Designing a minibinder against a bacterial 3-demethylubiquinone-9 3-methyltransferase

Our target is a bacterial protein annotated as 3-demethylubiquinone-9 3-methyltransferase, possibly just one domain of it. The site combines an exposed strand edge with a neighboring, largely nonpolar helical surface.

Here is the target: MLVVQFTLAGQEYMALNGGRRFEYTHAISFKIDCADQAEVDRLWDALSSDGGSVERCGWLRDRYGVYWQIVPTVLPELLGGPDRAGAERAMQAMLQMAKLDIAGLRKAYEGKSAA

And here is our starting binder, 76 residues long: SPDLAFRVLVSLMVLDEETGDLEVTFLYRNRDGELSRAVVDITPDGRARVVEADEELSDRDRRYLIIYARMNRAQV

Backbone model:
């Protein structure tokens, strides 16, 4: 039995595996804001391990079938940045990622795409 | 005041199968620390707008919600 404790909006939660499995869909998901790449990496790995699966664009499904979005706080700043062409490049880069990569998003925004 | 960042916590989405339009309801913490709700409509080609909100949203916060709706669109 796996217990996951986490905080959302200042409220602590605990998720318990009660031995029954429910089918969840993308229709509901939880979002976690990560301050840096280390936190993105840690939560991505922790939530997708042991029967979870990864998806695109920061999405993953944990071992209980719950959907999460693991998002760096810089994301909306880049995608909403004043260089509109840069913001669009960062958006397109994001759409091609699974785990979100802050350095990759910044590189796309600045026009330093891999050549 | 410390740590009053705009934070989306939960998304709920409903797909209109006839049009392909997606309605995304966001539950978020506003910059006053209060839980609030907004709704974004987003078309299959990614055009999005905030159609409901329990409070007046700044242009920045509207843009954040639109960006998050595009992330949700990617899974449809």
């Amino acid at each position: 039995m796996l217990v996951v404790q986490f905080t959302l909006a200042g409220q602590e939660y605990m998720a318990l595996n009660g031995g029954r499995r429910f089918e969840y869909t993308h229709a509901i998901s939880f979002k976690i804001d990560c301050a840096d790449q280390a936190e993105v990496d840690r939560l991505w790995d922790a939530l997708s391990s042991d029967g979870g699966s990864v998806e695109r664009c920061g999405w993953l499904r944990d071992r209980y079938g719950v959907y999460w979005q693991i998002v760096p706080t810089v994301l909306p700043e880049l995608l909403g940045g004043p260089d509109r062409a840069g913001a669009e490049r960062a958006m397109q880069a994001m759409l091609q990622m699974a785990k979100l990569d802050i350095a990759g998003l910044r590189k796309a925004y600045e026009g330093k795409s891999a050549a | 005041s410390p740590d009053l960042a705009f934070r989306v916590l939960v998304s709920l989405m409903v797909l209109d199968e006839e049009t392909g339009d997606l309605e995304v309801t966001f539950l978020y913490r506003n910059r006053d620390g209060e839980l609030s709700r907004a709704v974004v409509d987003i078309t299959p080609d990614g055009r999005a707008r905030v159609v409901e909100a329990d409070e007046e949203l700044s242009d920045r916060d509207r843009r954040y919600l639109i960006i998050y709706a595009r992330m949700n669109r990617a899974q449809v």

All the structures and binding outcomes we discuss come from computation, and none has been measured.

At the outset, the binder's first strand pairs with the target's, Leu9, Ser11 and Met13 making backbone hydrogen bonds to target Lys31, Ser29 and Ala27, respectively. The binder's helix runs from target Pro76 and Gly80, past Met91 and Met94, to Cys57 and Trp59. Each trial modifies the working design, the best one so far, and is compared with it.

Trial 1. When introduced into this binder, Val10→Gly/Leu12→Gly/Tyr68→Phe is predicted to impair binding. Val10 rests against target Ile28 and Phe30, whereas glycine only grazes the strand. Position 12 makes little contact either way. In the helix, Phe68 keeps target Lys31 but trades Pro76 for Val71. Glycines remove nonpolar surface and tend to loosen a strand, a plausible cause, though we cannot separate the three changes.

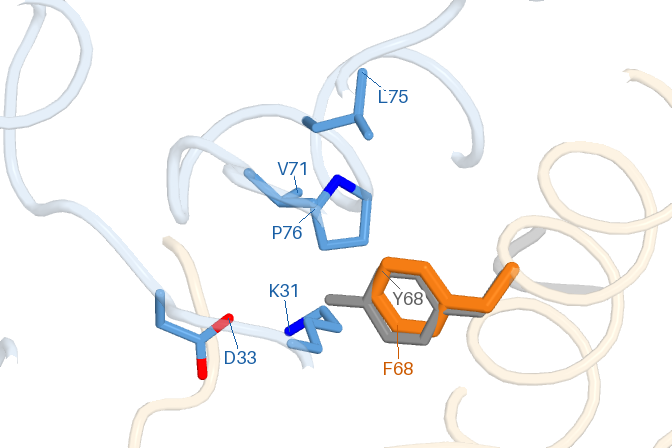
Tyr68→Phe near target Lys31, Val71 and Pro76, with the old side chain gray, the new one orange and target residues blue. Dashes in these pictures mark polar contacts in a single prediction; the text counts only contacts that most of the models share.

Trial 2. With Ser11→Tyr/Met71→Trp/Asn72→Phe applied, predicted binding is greatly reduced. Beforehand, Ser11 hydrogen-bonds to target Ser29 and Gln69, Met71 nestles among target Cys57, Val71, Leu75 and Met94, and Asn72 meets Trp59. Afterward, the binder cannot be placed reliably. Three bulky rings may simply overfill this closely fitted region.

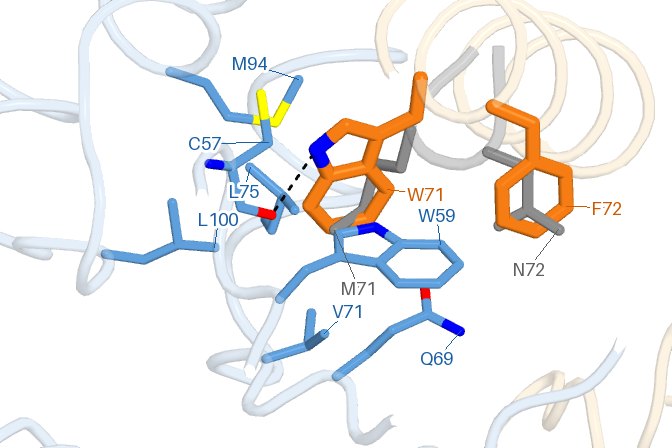
Met71→Trp/Asn72→Phe with target Cys57, Trp59, Val71, Leu75 and Met94.

Trial 3. Looking at Arg29→Lys, the predicted binding verdict is neutral. This position on the binder's second strand keeps its positive charge, and neither side chain holds a lasting contact with the target. Binder Pro2 picks up target Thr73 without apparent benefit, and we still have our starting design.

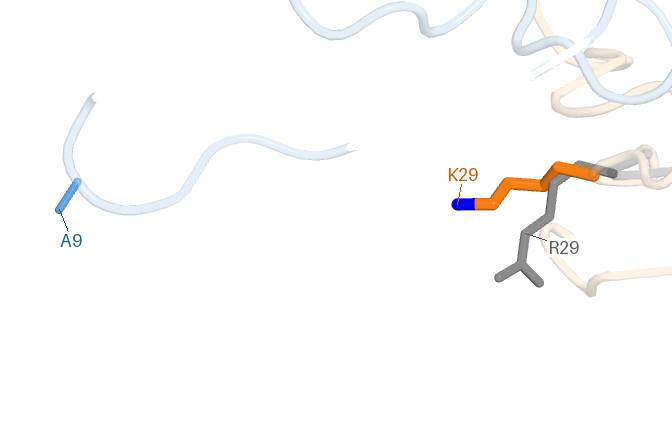
Arg29→Lys with target Ala9.

Trial 4. For the Tyr64→Asp variant, we'd expect binding to be stronger than the working design's. Both side chains lie against target Pro76, but next door in the helix, binder Arg63 gains a salt bridge to target Glu77. On the strand, binder Leu12 replaces Val10 against target Ile28. The smaller, acidic residue may help position Arg63, so the benefit could be indirect. We carry Asp64 forward.

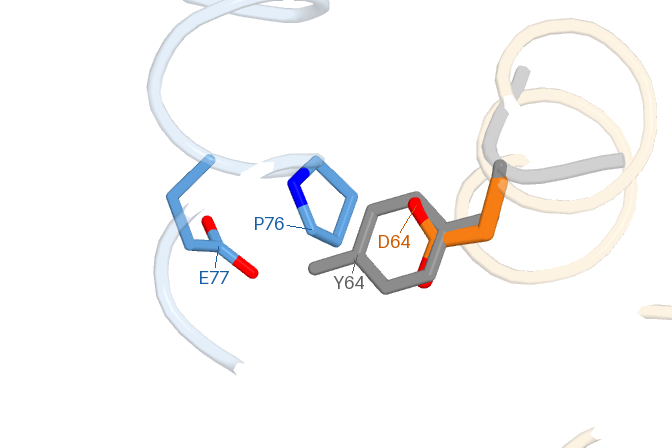
Tyr64→Asp beside target Pro76 and Glu77.

Trial 5. Introduced on its own, Leu12→Ile has no appreciable effect on predicted binding. Either side chain leans on target Ile28 from the binder's first strand. They are equally large and similarly nonpolar, which seems to be enough here. The working design keeps leucine.

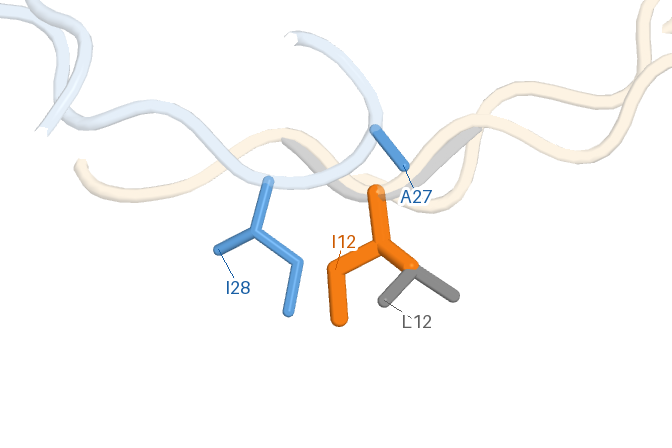
Leu12→Ile next to target Ala27 and Ile28.

Trial 6. With Leu27→Phe/Asp64→Gln/Arg70→Val applied, binding is presumably maintained. Position 27, on the binder's second strand, has no lasting contact before or after. In the helix, Gln64 still meets target Pro76, and Val70 meets Met91 as arginine did. Arg63 loses its salt bridge, while binder Phe26 reaches target Lys31, Ile67 reaches Leu75, and Tyr68 hydrogen-bonds to Asp33. Gains and losses may cancel, and none of these changes is kept.

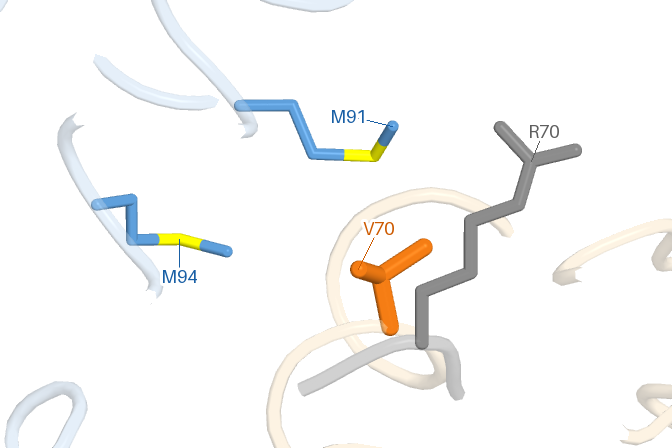
Arg70→Val with target Met91 and Met94.

Trial 7. Looking at Ser11→Lys, the modelled verdict is unfavorable. Lysine preserves the backbone pairing with target Ser29 and a hydrogen bond to Gln69, but loses the side-chain bond to Ser29 and stretches over to Trp59. Meanwhile, binder Met71 loses its backbone hydrogen bond to that tryptophan, along with its contacts to target Cys57 and Val71. The longer side chain appears to intrude where the helix sits.

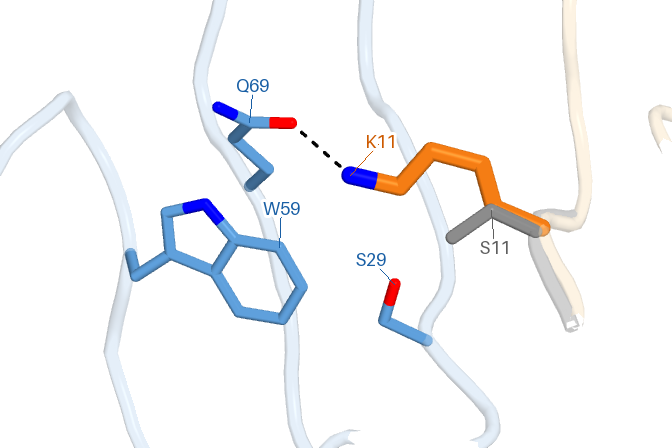
Ser11→Lys among target Ser29, Trp59 and Gln69.

Trial 8. For the Val10→Ser/Arg63→Tyr/Ala74→Trp variant, we'd expect far weaker binding than the working design's. No trustworthy bound arrangement emerges, so we reason from the old contacts. Serine puts a polar group where Val10 meets target Phe30, tyrosine cannot form Arg63's salt bridge to Glu77, and tryptophan adds bulk where Ala74 just brushes Cys57 and Leu95. Any of these could contribute.

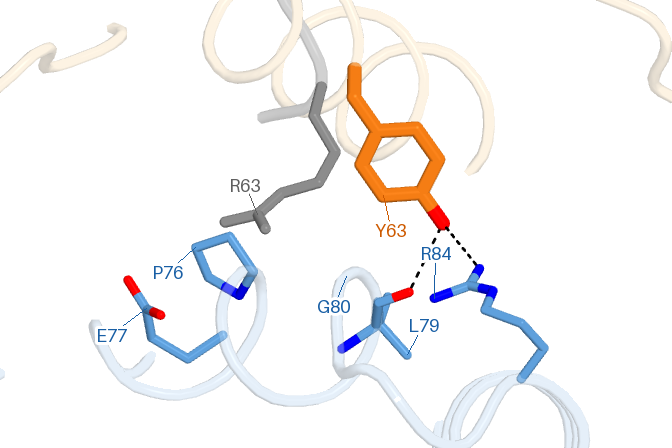
Arg63→Tyr near target Glu77 and Gly80.

Trial 9. When introduced into this binder, Val8→Ala is predicted to weaken binding. Valine, early in the first strand, lies against target Lys31, while alanine only skims Lys31 and Gln11. Lysine has a long hydrocarbon stem beneath its charge, and a lone methyl group probably covers too little of it. Alanine is also a poorer strand former.

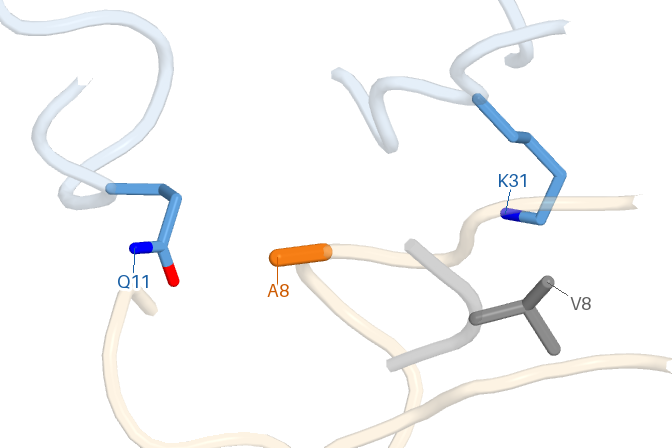
Val8→Ala beside target Gln11 and Lys31, with the old binder laid onto the new pose.

Trial 10. With Val8→Ile/Met13→Tyr/Arg63→Lys applied, modelled binding is sharply reduced. Locally, much survives: Ile8 meets target Lys31, and Tyr13 retains His26 and the backbone pairing with Ala27. Lys63, however, exchanges the Glu77 salt bridge for a hydrogen bond to the target's Gly80 backbone. Farther off, binder Met71 lets go of target Cys57, Trp59 and Val71. The helix may be seated less well, though we cannot say which change is responsible.

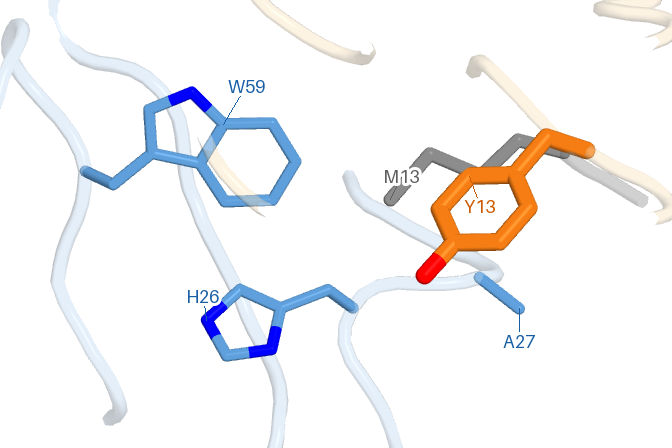
Met13→Tyr with target His26, Ala27 and Trp59.

Trial 11. Looking at Gln75→Met, the computed verdict is favorable. At the end of the binder's helix, glutamine touches target His26 and Trp59 and hydrogen-bonds to the Arg56 backbone. Methionine gives up that bond but keeps both rings and also lies along Glu55 and Arg56. A flexible, nonpolar side chain seems to suit these rings and hydrocarbon stems, even though binder Met71 loses touch with Cys57. Met75 joins Asp64 in the working design.

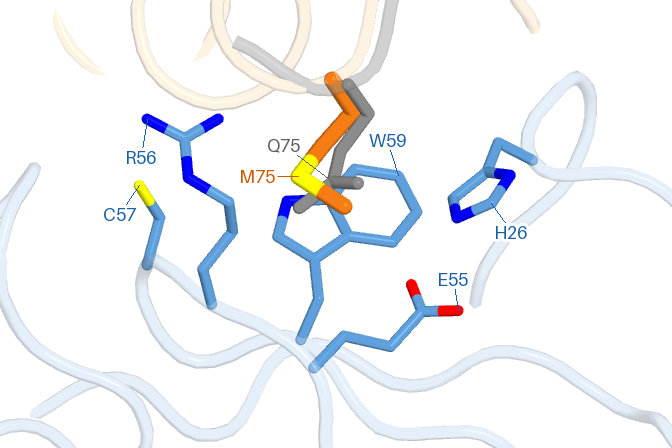
Gln75→Met among target His26, Glu55, Arg56 and Trp59.

Trial 12. For the Arg29→His variant, we'd expect binding on par with the working design's. Both side chains make only glancing contact with target Gln11. As with lysine earlier, this binder position seems too peripheral to matter much, and arginine stays.

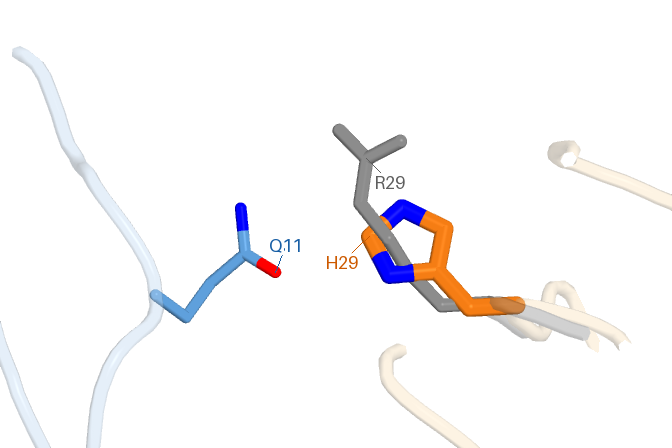
Arg29→His near target Gln11.

Trial 13. When introduced together, Phe6→Trp/Arg29→Met/Ile67→Ala is predicted to impair binding severely. Binder positions 6, in a loop, and 29 lose their faint contacts with target Asp33 and Gln11. Ala67 still faces target Pro76 and Leu79, but offers them much less surface. Arg63's salt bridge disappears, and new contacts from binder Phe26 and Tyr68 do not compensate. The shrunken side chain at 67 is a reasonable suspect, although it is not tested alone.

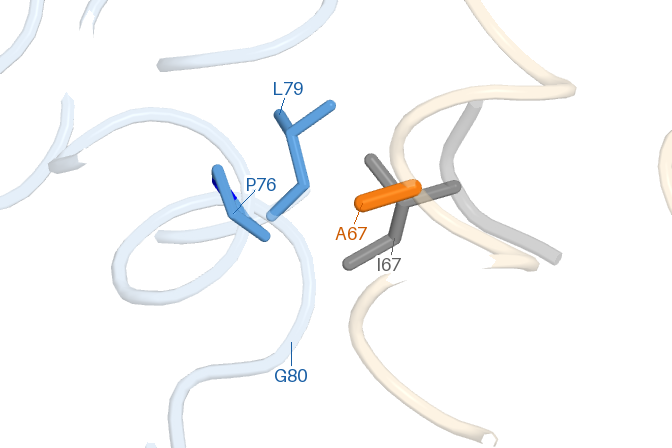
Ile67→Ala facing target Pro76 and Leu79.

Trial 14. With Arg7→Lys/Val8→Ile/Ile67→Thr applied, binding is expected to fall steeply. On the strand, Lys7 turns a marginal contact into a hydrogen bond to the target's Ala9 backbone, and Ile8 keeps Lys31. Thr67 sets a hydroxyl near nonpolar target Pro76 and Leu79. Binder Met71 loses its bond to Trp59, and binder Arg70 comes close to the like charge of target Arg84. Suspicion falls on position 67 again, but Ile8 has also now appeared in two much poorer variants.

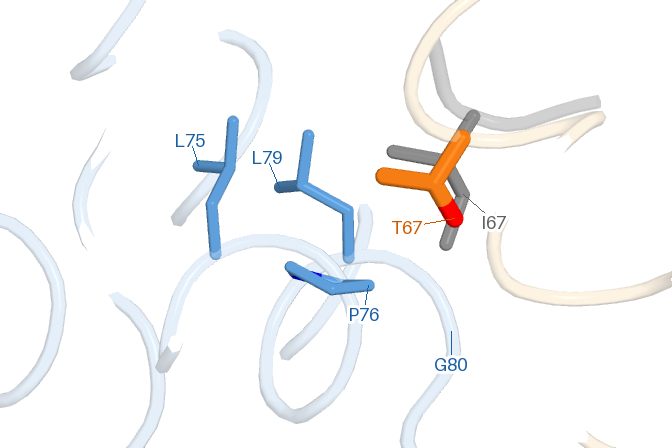
Ile67→Thr near target Leu75, Pro76 and Leu79.

Trial 15. Looking at Asp3→Glu/Leu12→Ile/Arg70→Val, the predicted verdict is favorable. Position 3, in a binder loop, stays clear of the target. Ile12 settles against target Ile28, which leucine only grazes in the current working design. Val70 keeps target Met91 while shedding a positive charge, and binder Met71 and Ala74 both gain contact with target Cys57. Ile12 and Val70 each appeared in a neutral trial earlier, so the gain may depend on the combination or on Met75. We carry all three forward.

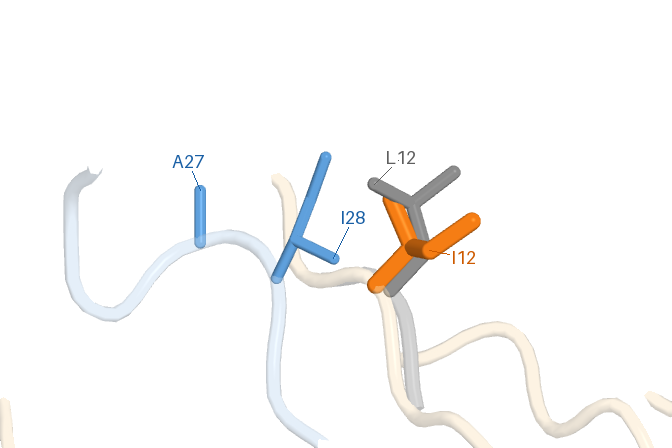
Leu12→Ile alongside target Ala27 and Ile28.

Trial 16. For the Leu4→Glu/Asp32→Arg/Gly46→Asn variant, we'd expect binding to match the working design's. Binder positions 4 and 32 are in loops and 46 is in the fourth strand. None engages the target before or after, which probably explains why altered charges make so little difference. We leave the working design as it is.

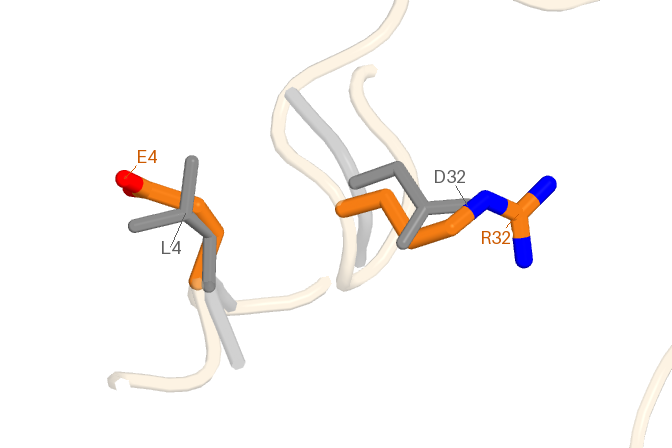
Leu4→Glu/Asp32→Arg, with no target residue close enough to be drawn.

Trial 17. When introduced alone, Asp32→Arg leaves predicted binding essentially unchanged. Neither the acid nor the base reaches the target from this binder loop, in agreement with the previous trial, and aspartate stays.

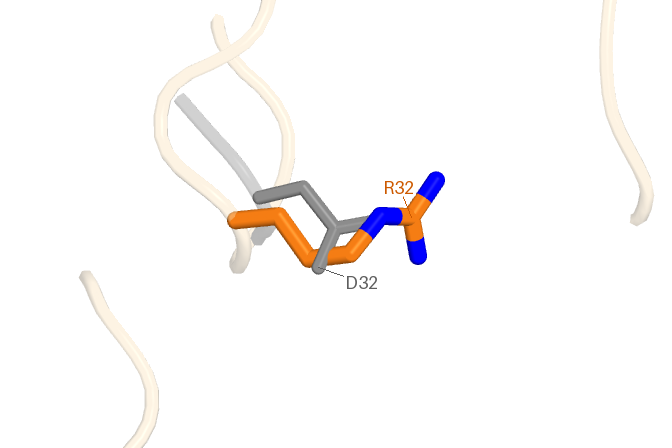
Asp32→Arg, with no target residue near enough to show.

Our best design is therefore the one from trial 15, carrying Asp3→Glu/Leu12→Ile/Tyr64→Asp/Arg70→Val/Gln75→Met. It is predicted to bind far better than the starting design, with a confidently modelled interface.

Here is its sequence: SPELAFRVLVSIMVLDEETGDLEVTFLYRNRDGELSRAVVDITPDGRARVVEADEELSDRDRRDLIIYAVMNRAMV

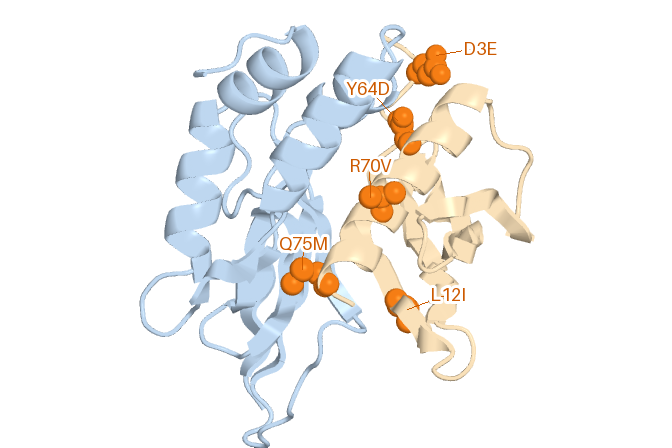
The whole final complex, with the target pale blue, the binder pale orange and side chains that differ from the start shown as orange spheres.

So what does this target want? The predictions favor a binder strand paired through positions 9, 11 and 13 with target Lys31, Ser29 and Ala27. Along it, they favor valine at 8 against target Lys31, a small polar serine at 11 for Ser29 and Gln69, and branched nonpolar residues at 10 and 12 for Phe30 and Ile28.

On the binder's helix, they favor Ile67 over target Pro76 and Leu79, Val70 against Met91, Met71 in the pocket by Cys57 and Met94, and methionine at 75 beside His26 and Trp59. At the rim, aspartate does better than tyrosine at 64, and in the final model binder Arg60 and Arg63 both form salt bridges to target Glu77. Binder positions 29 and 32 look tolerant.

The predictions argue against alanine at 8 and lysine at 11. With less certainty, because these changes came in groups, they also discourage glycine or serine at 10, a small or polar residue at 67, replacing Arg63, and crowding positions 11, 13, 71, 72 and 74 with large rings.